Researcher: A tyrosine sits on a helix of the target, DNA polymerase beta from Rhodospirillales, in a site that combines nonpolar side chains with aspartates on nearby strands. We are looking at minibinder variants against that surface.

The target sequence is: MRQLGDIIEQLRALQPELRRRYPIRSMGVFGSYARGEQRDDSDLDLLVEIGEGMTLPDYVGLQSELSDALGLKVDLADRSTLRRRIGQKILAEVRML

The starting binder is: SRREEARRITKVFGRLLIYFLNDDDDDVDENESIPSLAKRIRSPIMRSFYQQYKIIISYLLSN

The predicted pose of the binder on its target:
């Protein structure tokens, strides 16, 4: 079972290359991994803040690339599209890189 | 394959729609089709993503 600390370390190592190719302003972990409630089959929930110019293919590509690199099923949430109540819940638990 | 890529894009966009449309009231049906969910989009950004989605899927499945 993967733990939050190892995931954060891997993500920090990946960030410079990802930021060269994608307009990523910030990234954080939320959901079961952030709460320490993950199971072996849990998705890794990542909150991203995306800058100008991000397209749908870019978003899909970013999610796929992270999943491949981490060996986990990554589920991205875009901060700018979250509704108020769901956004408040996520922001309360998110662990930013 | 093109079909595999189409499924991946559909899954990612579908989840993005659910996050965007969902509220704590939980009135979004996850089994609802993407075209049906898209009728509720009011955000210009999400509308643009939906237009991109339609074009991409049409291309990937057109052979």
């Amino acid at each position: 079972m993967r733990q939050l600390g190892d995931i954060i370390e891997q993500l920090r190592a990946l960030q410079p290359e990802l930021r060269r190719r994608y307009p990523i302003r910030s990234m954080g972990v939320f959901g079961s991994y952030a709460r320490g409630e993950q199971r072996d089959d849990s998705d890794l929930d990542l909150l991203v803040e995306i800058g100008e110019g991000m397209t749908l293919p870019d978003y899909v590509g970013l999610q796929s690339e992270l999943s491949d690199a981490l060996g986990l099923k990554v589920d991205l949430a875009d901060r700018s599209t979250l509704r108020r109540r769901i956004g408040q819940k996520i922001l309360a638990e998110v662990r930013m890189l | 394959s093109r079909r595999e890529e189409a499924r991946r894009i559909t899954k990612v966009f579908g989840r993005l729609l659910i996050y965007f449309l969902n509220d704590d009231d939980d009135d979004v049906d996850e089994n609802e089709s993407i075209p049906s969910l898209a009728k509720r989009i009011r955000s210009p950004i999400m509308r643009s993503f939906y237009q991109q989605y339609k074009i991409i899927i049409s291309y990937l499945l057109s052979n």

How are the variants compared?

Modeller: Every structure and outcome here is a computed prediction, with nothing measured in a lab. Each step mutates the binder and is compared with the template, meaning the best design so far.

Researcher: What does Phe20Tyr do in the binder's first helix?

Modeller: The modelled interaction gets much stronger, and this becomes the template. Both rings rest against target Thr81. A backbone hydrogen bond to target Arg83 disappears, while binder Tyr19 gains contact with target Ile86. A more polar ring may suit this spot, though the contacts hardly explain so large a gain.

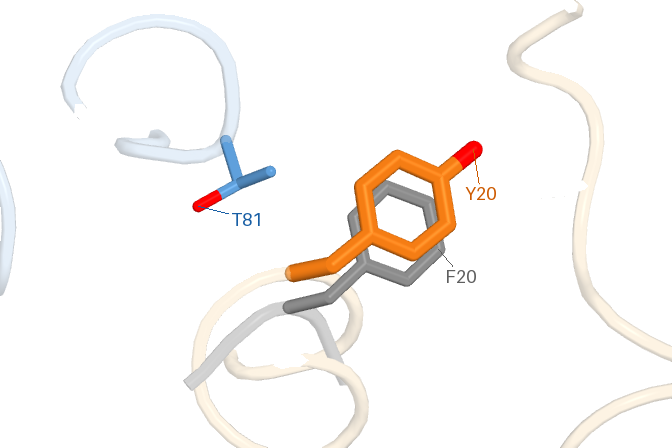
Phe20Tyr beside target Thr81, with the old side chain gray, the new one orange and the target residue blue. Each close-up shows one of several predicted models, with close polar atoms joined by dashes; the text goes by what most predictions agree on, which may be fewer bonds.

Researcher: And Leu16His, a turn earlier?

Modeller: It is predicted to weaken binding, so leucine stays. Leucine lies against target Tyr59. Histidine keeps that contact, hydrogen-bonds to the tyrosine and reaches target Asp78 and Thr81. Those additions may not repay the cost of taking a polar ring out of water.

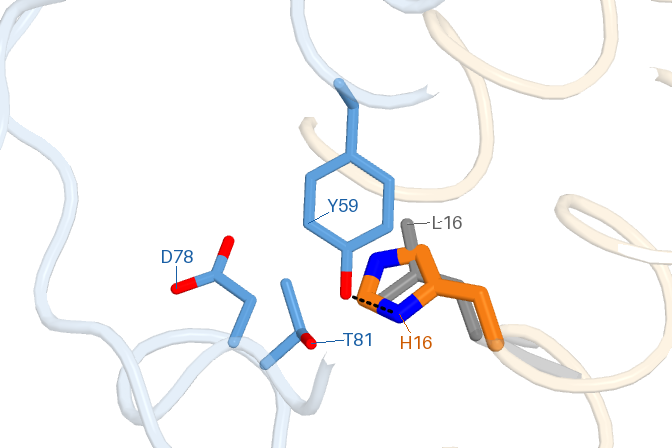
Leu16His with target Tyr59, Asp78 and Thr81.

Researcher: What about Phe49Gln in the third helix?

Modeller: The modelled interface deteriorates, and the mutation is dropped. Phenylalanine spans target Met54, Thr55, Leu56 and Tyr59, whereas glutamine only grazes target Leu56 and Asp78. Binder Leu16 also loses its contact with target Tyr59. A flexible amide probably covers this largely nonpolar patch poorly.

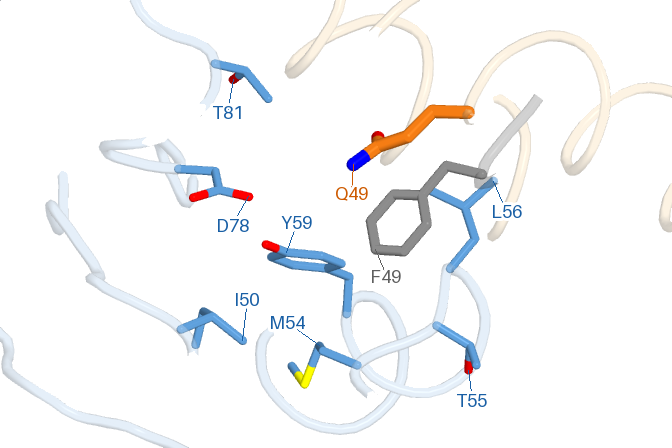
Phe49Gln among target Met54, Thr55, Leu56 and Tyr59.

Researcher: How does Leu21Ala fare, back in the first helix?

Modeller: Predicted binding is about the same, and the template stands. Leucine only brushes target Arg83, and alanine has no stable contact, so there seems little to lose by shortening it.

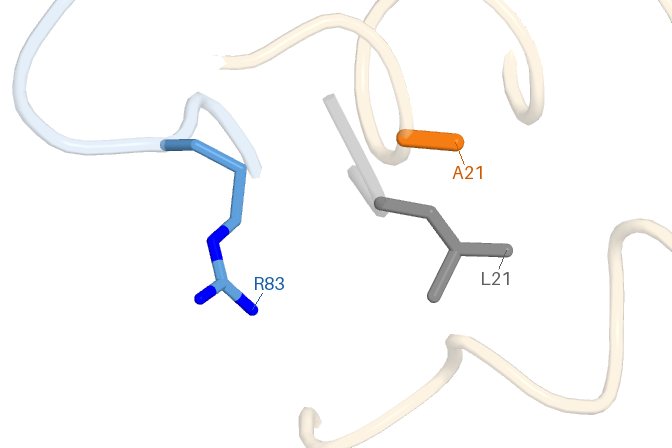
Leu21Ala near target Arg83.

Researcher: What happens with Tyr20His?

Modeller: The modelled interface improves greatly, and His20 joins the template. Histidine still sits against target Thr81 and adds a hydrogen bond to its backbone. Binder Ile45 now meets that threonine too. The smaller ring plausibly places a nitrogen where it can pair with the backbone without giving up packing.

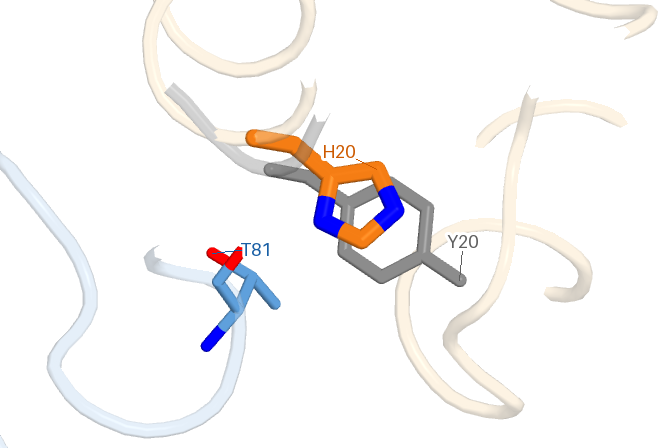
Tyr20His beside target Thr81.

Researcher: And Asp24Gly, in the loop after the first helix?

Modeller: The modelled interaction holds level, so aspartate remains. It has no consistent partner on the target, and glycine merely skims target Ile86 and Lys89.

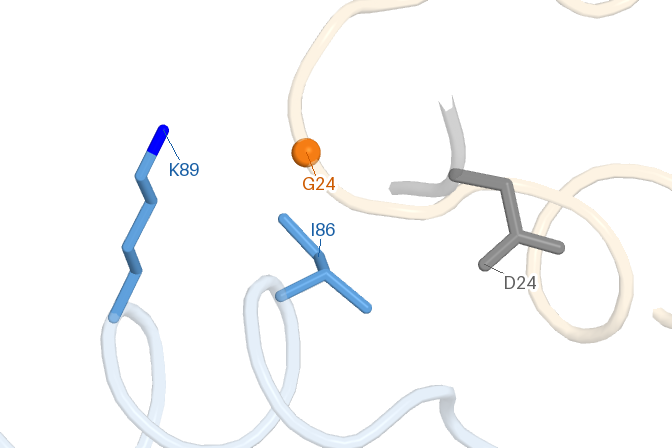
Asp24Gly near target Ile86 and Lys89, with the old binder superimposed on the new pose.

Researcher: What does Ile9Val do in the first helix?

Modeller: It leaves predicted binding essentially unchanged and is not adopted. Both branched side chains touch target Val60, so isoleucine's extra carbon appears dispensable. A salt bridge from binder Asp25 to target Arg85 disappears without evident cost.

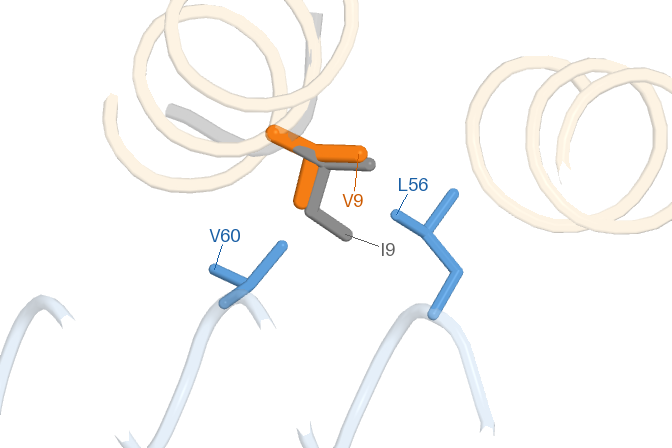
Ile9Val with target Leu56 and Val60.

Researcher: How about Arg8Ile/Leu16Phe/Gln52Met/Tyr53Asn, across the first and third helices?

Modeller: That set is predicted to weaken binding severely and is discarded. In the template, Arg8 meets target Val60, Leu16 meets target Tyr59, and Gln52 and Tyr53 lie against target Leu56, with the glutamine hydrogen-bonding to its backbone. The variant cannot be placed reliably on the target, so its contacts are unknown and no single mutation can be blamed.

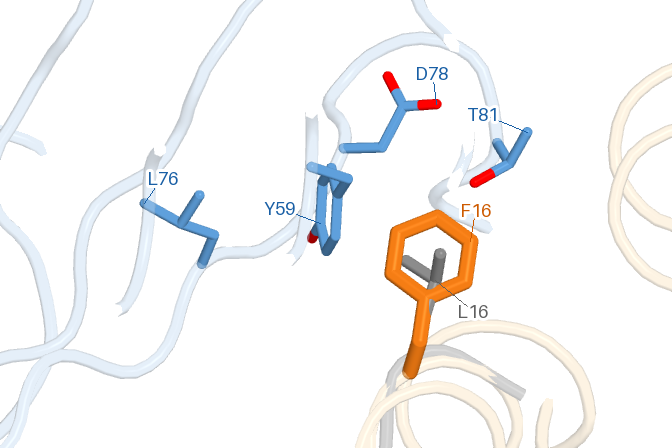
Leu16Phe with target Tyr59, Leu76, Asp78 and Thr81.

Researcher: And Arg15Glu/Tyr19Leu/Leu21Lys/Asp24Asn, in the first helix and following loop?

Modeller: The modelled interaction gets much weaker, so the template is kept. Binder Arg15 forms a salt bridge with target Asp75, and glutamate puts a negative charge there instead. Leu19 retains the tyrosine's contacts with target Ala77 and Leu82, Lys21 leans on target Arg83, and Asn24 finds no lasting partner. Charge repulsion is a plausible cause, but this step does not isolate it.

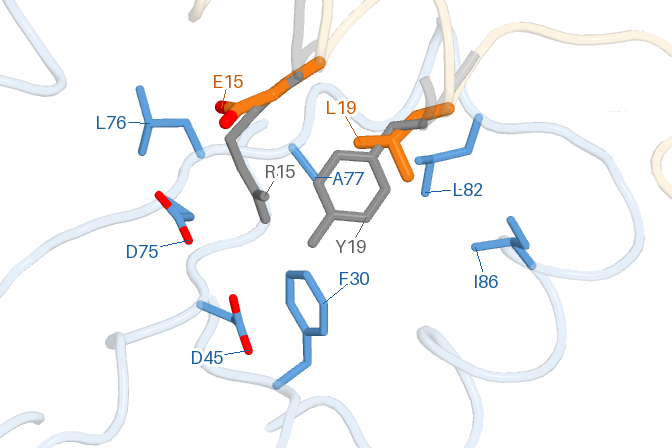
Tyr19Leu/Arg15Glu with target Asp75, Ala77 and Leu82.

Researcher: What comes of Ile9Met?

Modeller: The modelled interface is about as good as before, and isoleucine stays. The longer methionine reaches target Leu56 as well as Val60, without benefit. This position seems to accept nonpolar side chains of several sizes.

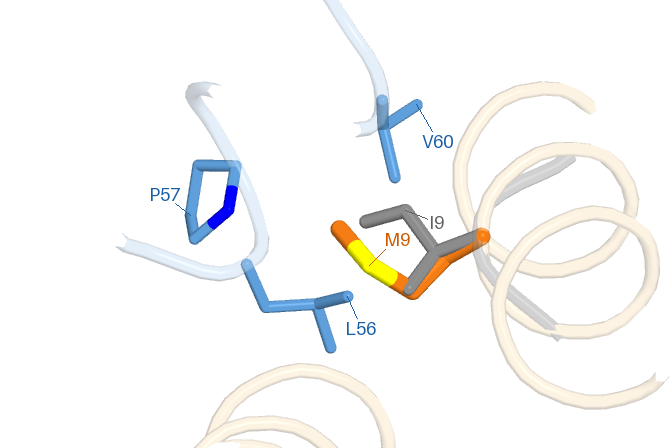
Ile9Met near target Leu56, Pro57 and Val60.

Researcher: And Tyr53Val in the third helix?

Modeller: The modelled interface deteriorates sharply, so tyrosine is retained. Valine still touches target Leu56, but binder Val12, Ile45 and Phe49 lose their respective contacts with target Gln63, Thr81 and Met54. The large ring may help seat both helices against the target.

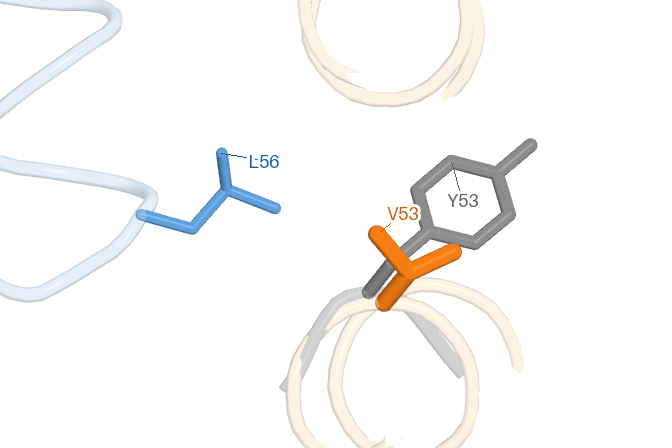
Tyr53Val beside target Leu56.

Researcher: What about Ile9Val/Asp24Gly/Ile45His/Phe49Leu, spanning both of those helices and the loop?

Modeller: Together they are predicted to strengthen binding, and all four enter the template. Binder position 45 trades packing against target Thr81 for a hydrogen bond to target Tyr59. Leu49 covers less than phenylalanine but keeps a nonpolar contact with target Leu56 and Tyr59. The Gly24 backbone hydrogen-bonds to target Lys89, while Val9 makes only glancing contact. Elsewhere, binder Leu16 reaches target Leu76, and Tyr19 leaves target Leu82 for Phe30 and a hydrogen bond to Asp45. Ile9Val and Asp24Gly are each neutral alone, which suggests that the gain comes from the third-helix mutations or from the combination.

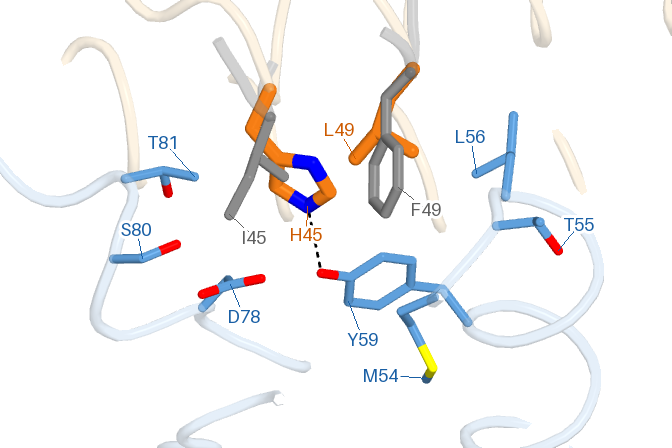
Phe49Leu/Ile45His with target Met54, Leu56, Tyr59 and Thr81.

Researcher: How does Arg8Ser/Val12Leu/Gly24Val/Arg42Gly fare, in the first helix and loops?

Modeller: The modelled interaction becomes far weaker, and none is carried forward. Ser8 keeps little of the arginine's contact with target Val60, and Val24 loses the backbone bond to target Lys89. Leu12 meets target Tyr59, Val60 and Gln63 as valine does, but binder Leu16 comes away from target Tyr59 and Leu76. Gly42 removes a positive charge near target Arg83. Extra bulk at position 12 might lift the helix, though the effects cannot be separated.

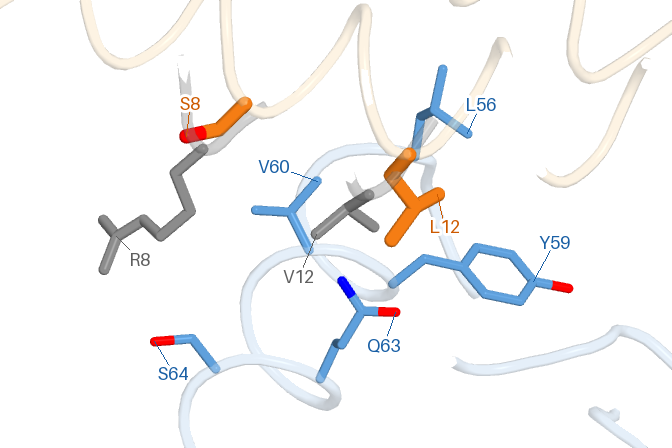
Val12Leu/Arg8Ser with target Tyr59, Val60 and Gln63.

Researcher: What does Gln52Ile do in the third helix?

Modeller: It is predicted to weaken binding greatly, so glutamine stays. Glutamine lies along target Thr55 and Leu56 and hydrogen-bonds to the latter's backbone. Isoleucine's side chain cannot make that bond and scarcely reaches the leucine. First-helix contacts with target Val60, Gln63 and Leu76 also vanish, suggesting that the amide helps position the whole binder.

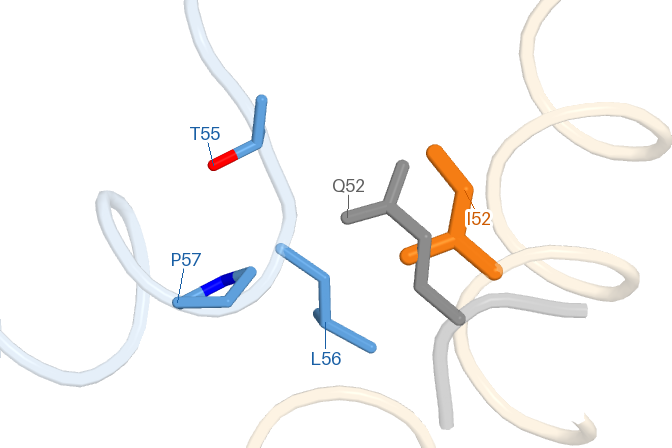
Gln52Ile beside target Thr55, Leu56 and Pro57.

Researcher: And Leu16Tyr?

Modeller: The modelled interface deteriorates badly, and leucine is kept. Tyrosine still meets target Tyr59 and hydrogen-bonds to target Asp78 and Thr81, but gives up target Leu76. Binder His20 and Gly24 lose their hydrogen bonds to target Thr81 and Lys89. As with histidine, a polar ring seems to fit here less well than leucine, despite its new bonds.

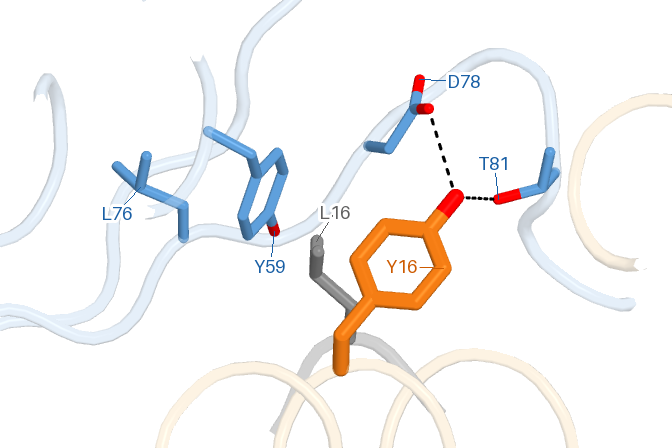
Leu16Tyr among target Tyr59, Leu76, Asp78 and Thr81.

Researcher: What about Arg15Thr/Tyr19Phe/Pro44Asp/Met46Leu, in the first and third helices?

Modeller: The modelled interaction hardly changes, and the template stands. Thr15 touches target Asp75 without the salt bridge. Phe19 loses the hydrogen bond to target Asp45, but keeps target Phe30 and Ala77 and adds Leu76. Binder position 44 still has no firm contact, and Leu46 meets target Thr81 more faintly than methionine. Both polar links appear dispensable in this combination, so losing the salt bridge may not by itself explain the earlier Arg15Glu set.

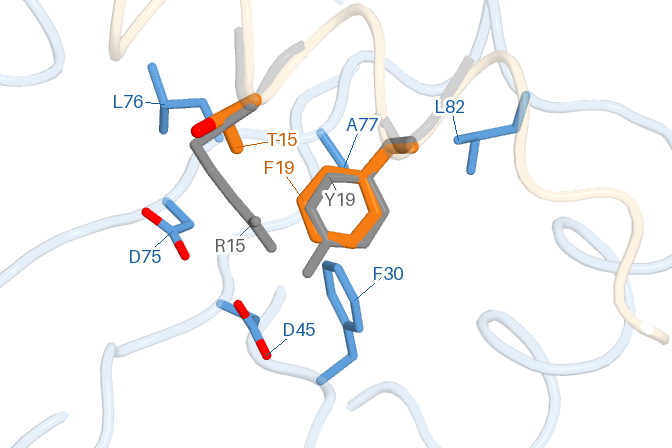
Tyr19Phe/Arg15Thr with target Phe30, Asp45, Asp75 and Ala77.

Researcher: What happens with Arg42Tyr, in the loop before the third helix?

Modeller: Predicted binding stays roughly level, so arginine remains. Tyrosine rests against target Arg83 and removes a pairing of like charges. Perhaps water already screens that repulsion, leaving little to gain.

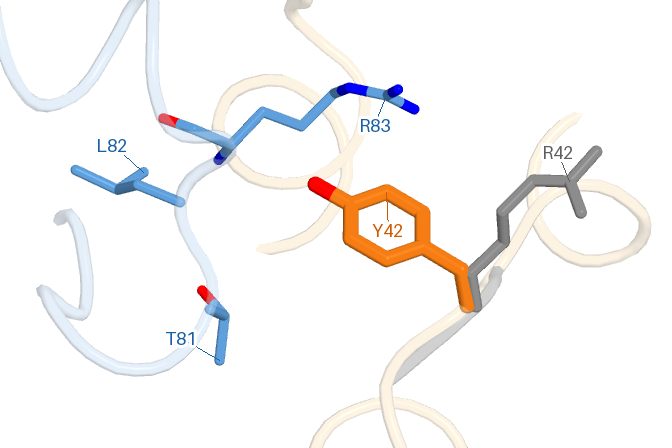
Arg42Tyr near target Thr81, Leu82 and Arg83.

Researcher: And Leu16His on the present template?

Modeller: Here the modelled interaction gets much weaker, and the mutation is again dropped. Histidine keeps target Tyr59 but loses target Leu76, this time with no hydrogen bond in return. Binder Arg8 and Val12 also part from target Val60 and Gln63. This supports a preference for an aliphatic side chain at position 16.

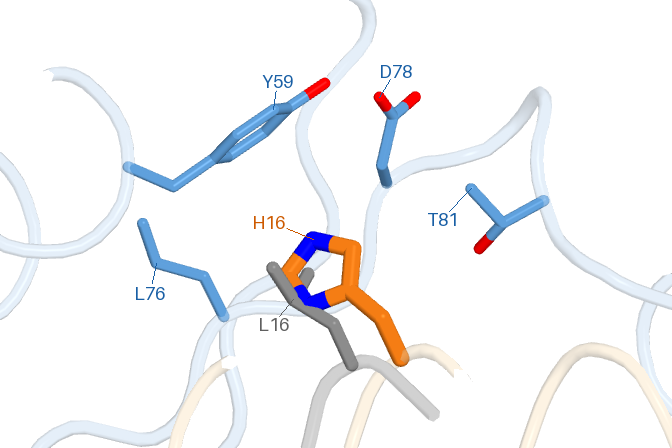
Leu16His with target Tyr59, Leu76, Asp78 and Thr81.

Researcher: How does Leu21Arg/Arg42Phe/Leu49Tyr/Gln52Ile turn out?

Modeller: It is predicted to weaken binding drastically, and the template is unchanged. No trustworthy arrangement of the complex emerges, so there are no new contacts to interpret. The set replaces Leu49, which covers target Leu56 and Tyr59, and removes the Gln52 amide that bonds to the target backbone. Gln52Ile is very damaging alone and could be enough to account for this.

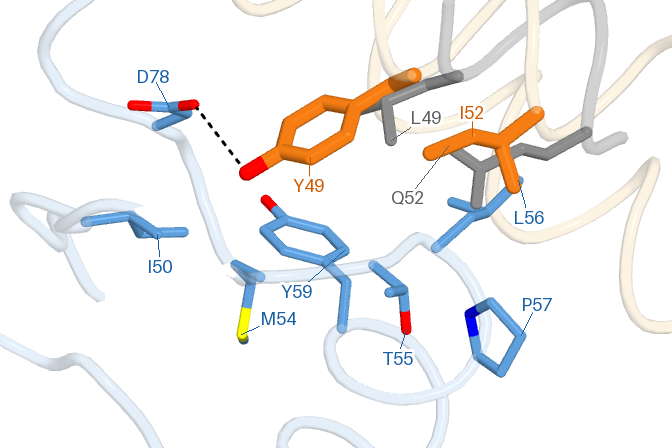
Leu49Tyr/Gln52Ile with target Thr55, Leu56, Pro57 and Tyr59.

Researcher: Which design ranks highest overall?

Modeller: The one carrying Ile9Val/Phe20His/Asp24Gly/Ile45His/Phe49Leu relative to the start. Its modelled interaction is far stronger, and its interface is confidently predicted.

Its sequence is: SRREEARRVTKVFGRLLIYHLNDGDDDVDENESIPSLAKRIRSPHMRSLYQQYKIIISYLLSN

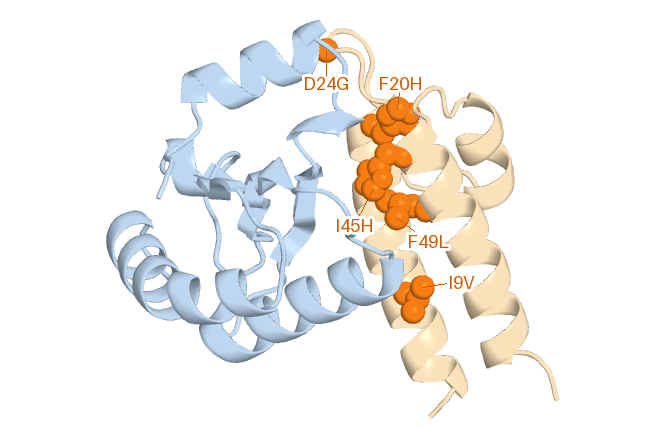
The whole final complex, with the target pale blue, the binder pale orange and side chains that differ from the start as orange spheres.

Researcher: So what does this target want from a binder?

Modeller: The predictions favor nonpolar cover over target Leu56, Tyr59 and Val60, supplied by binder Val12, Phe13, Leu16, a hydrophobic residue at 49 and the large ring of Tyr53. Around that patch, they favor hydrogen bonds to the target backbone, from Gln52 to target Leu56 and from His20 to target Thr81. Binder His45 and Gly24 add bonds to target Tyr59 and Lys89, though their benefit appears only within a combination. An aromatic ring at binder position 19 covers target Phe30 and Ala77, while binder positions 9, 21 and 42 tolerate the single mutations tried.

The predictions argue against polar rings at binder position 16, glutamine at 49, isoleucine at 52 and valine at 53, and less certainly against a negative charge facing target Asp75. They favor polar groups that add a hydrogen bond while leaving the central nonpolar packing intact.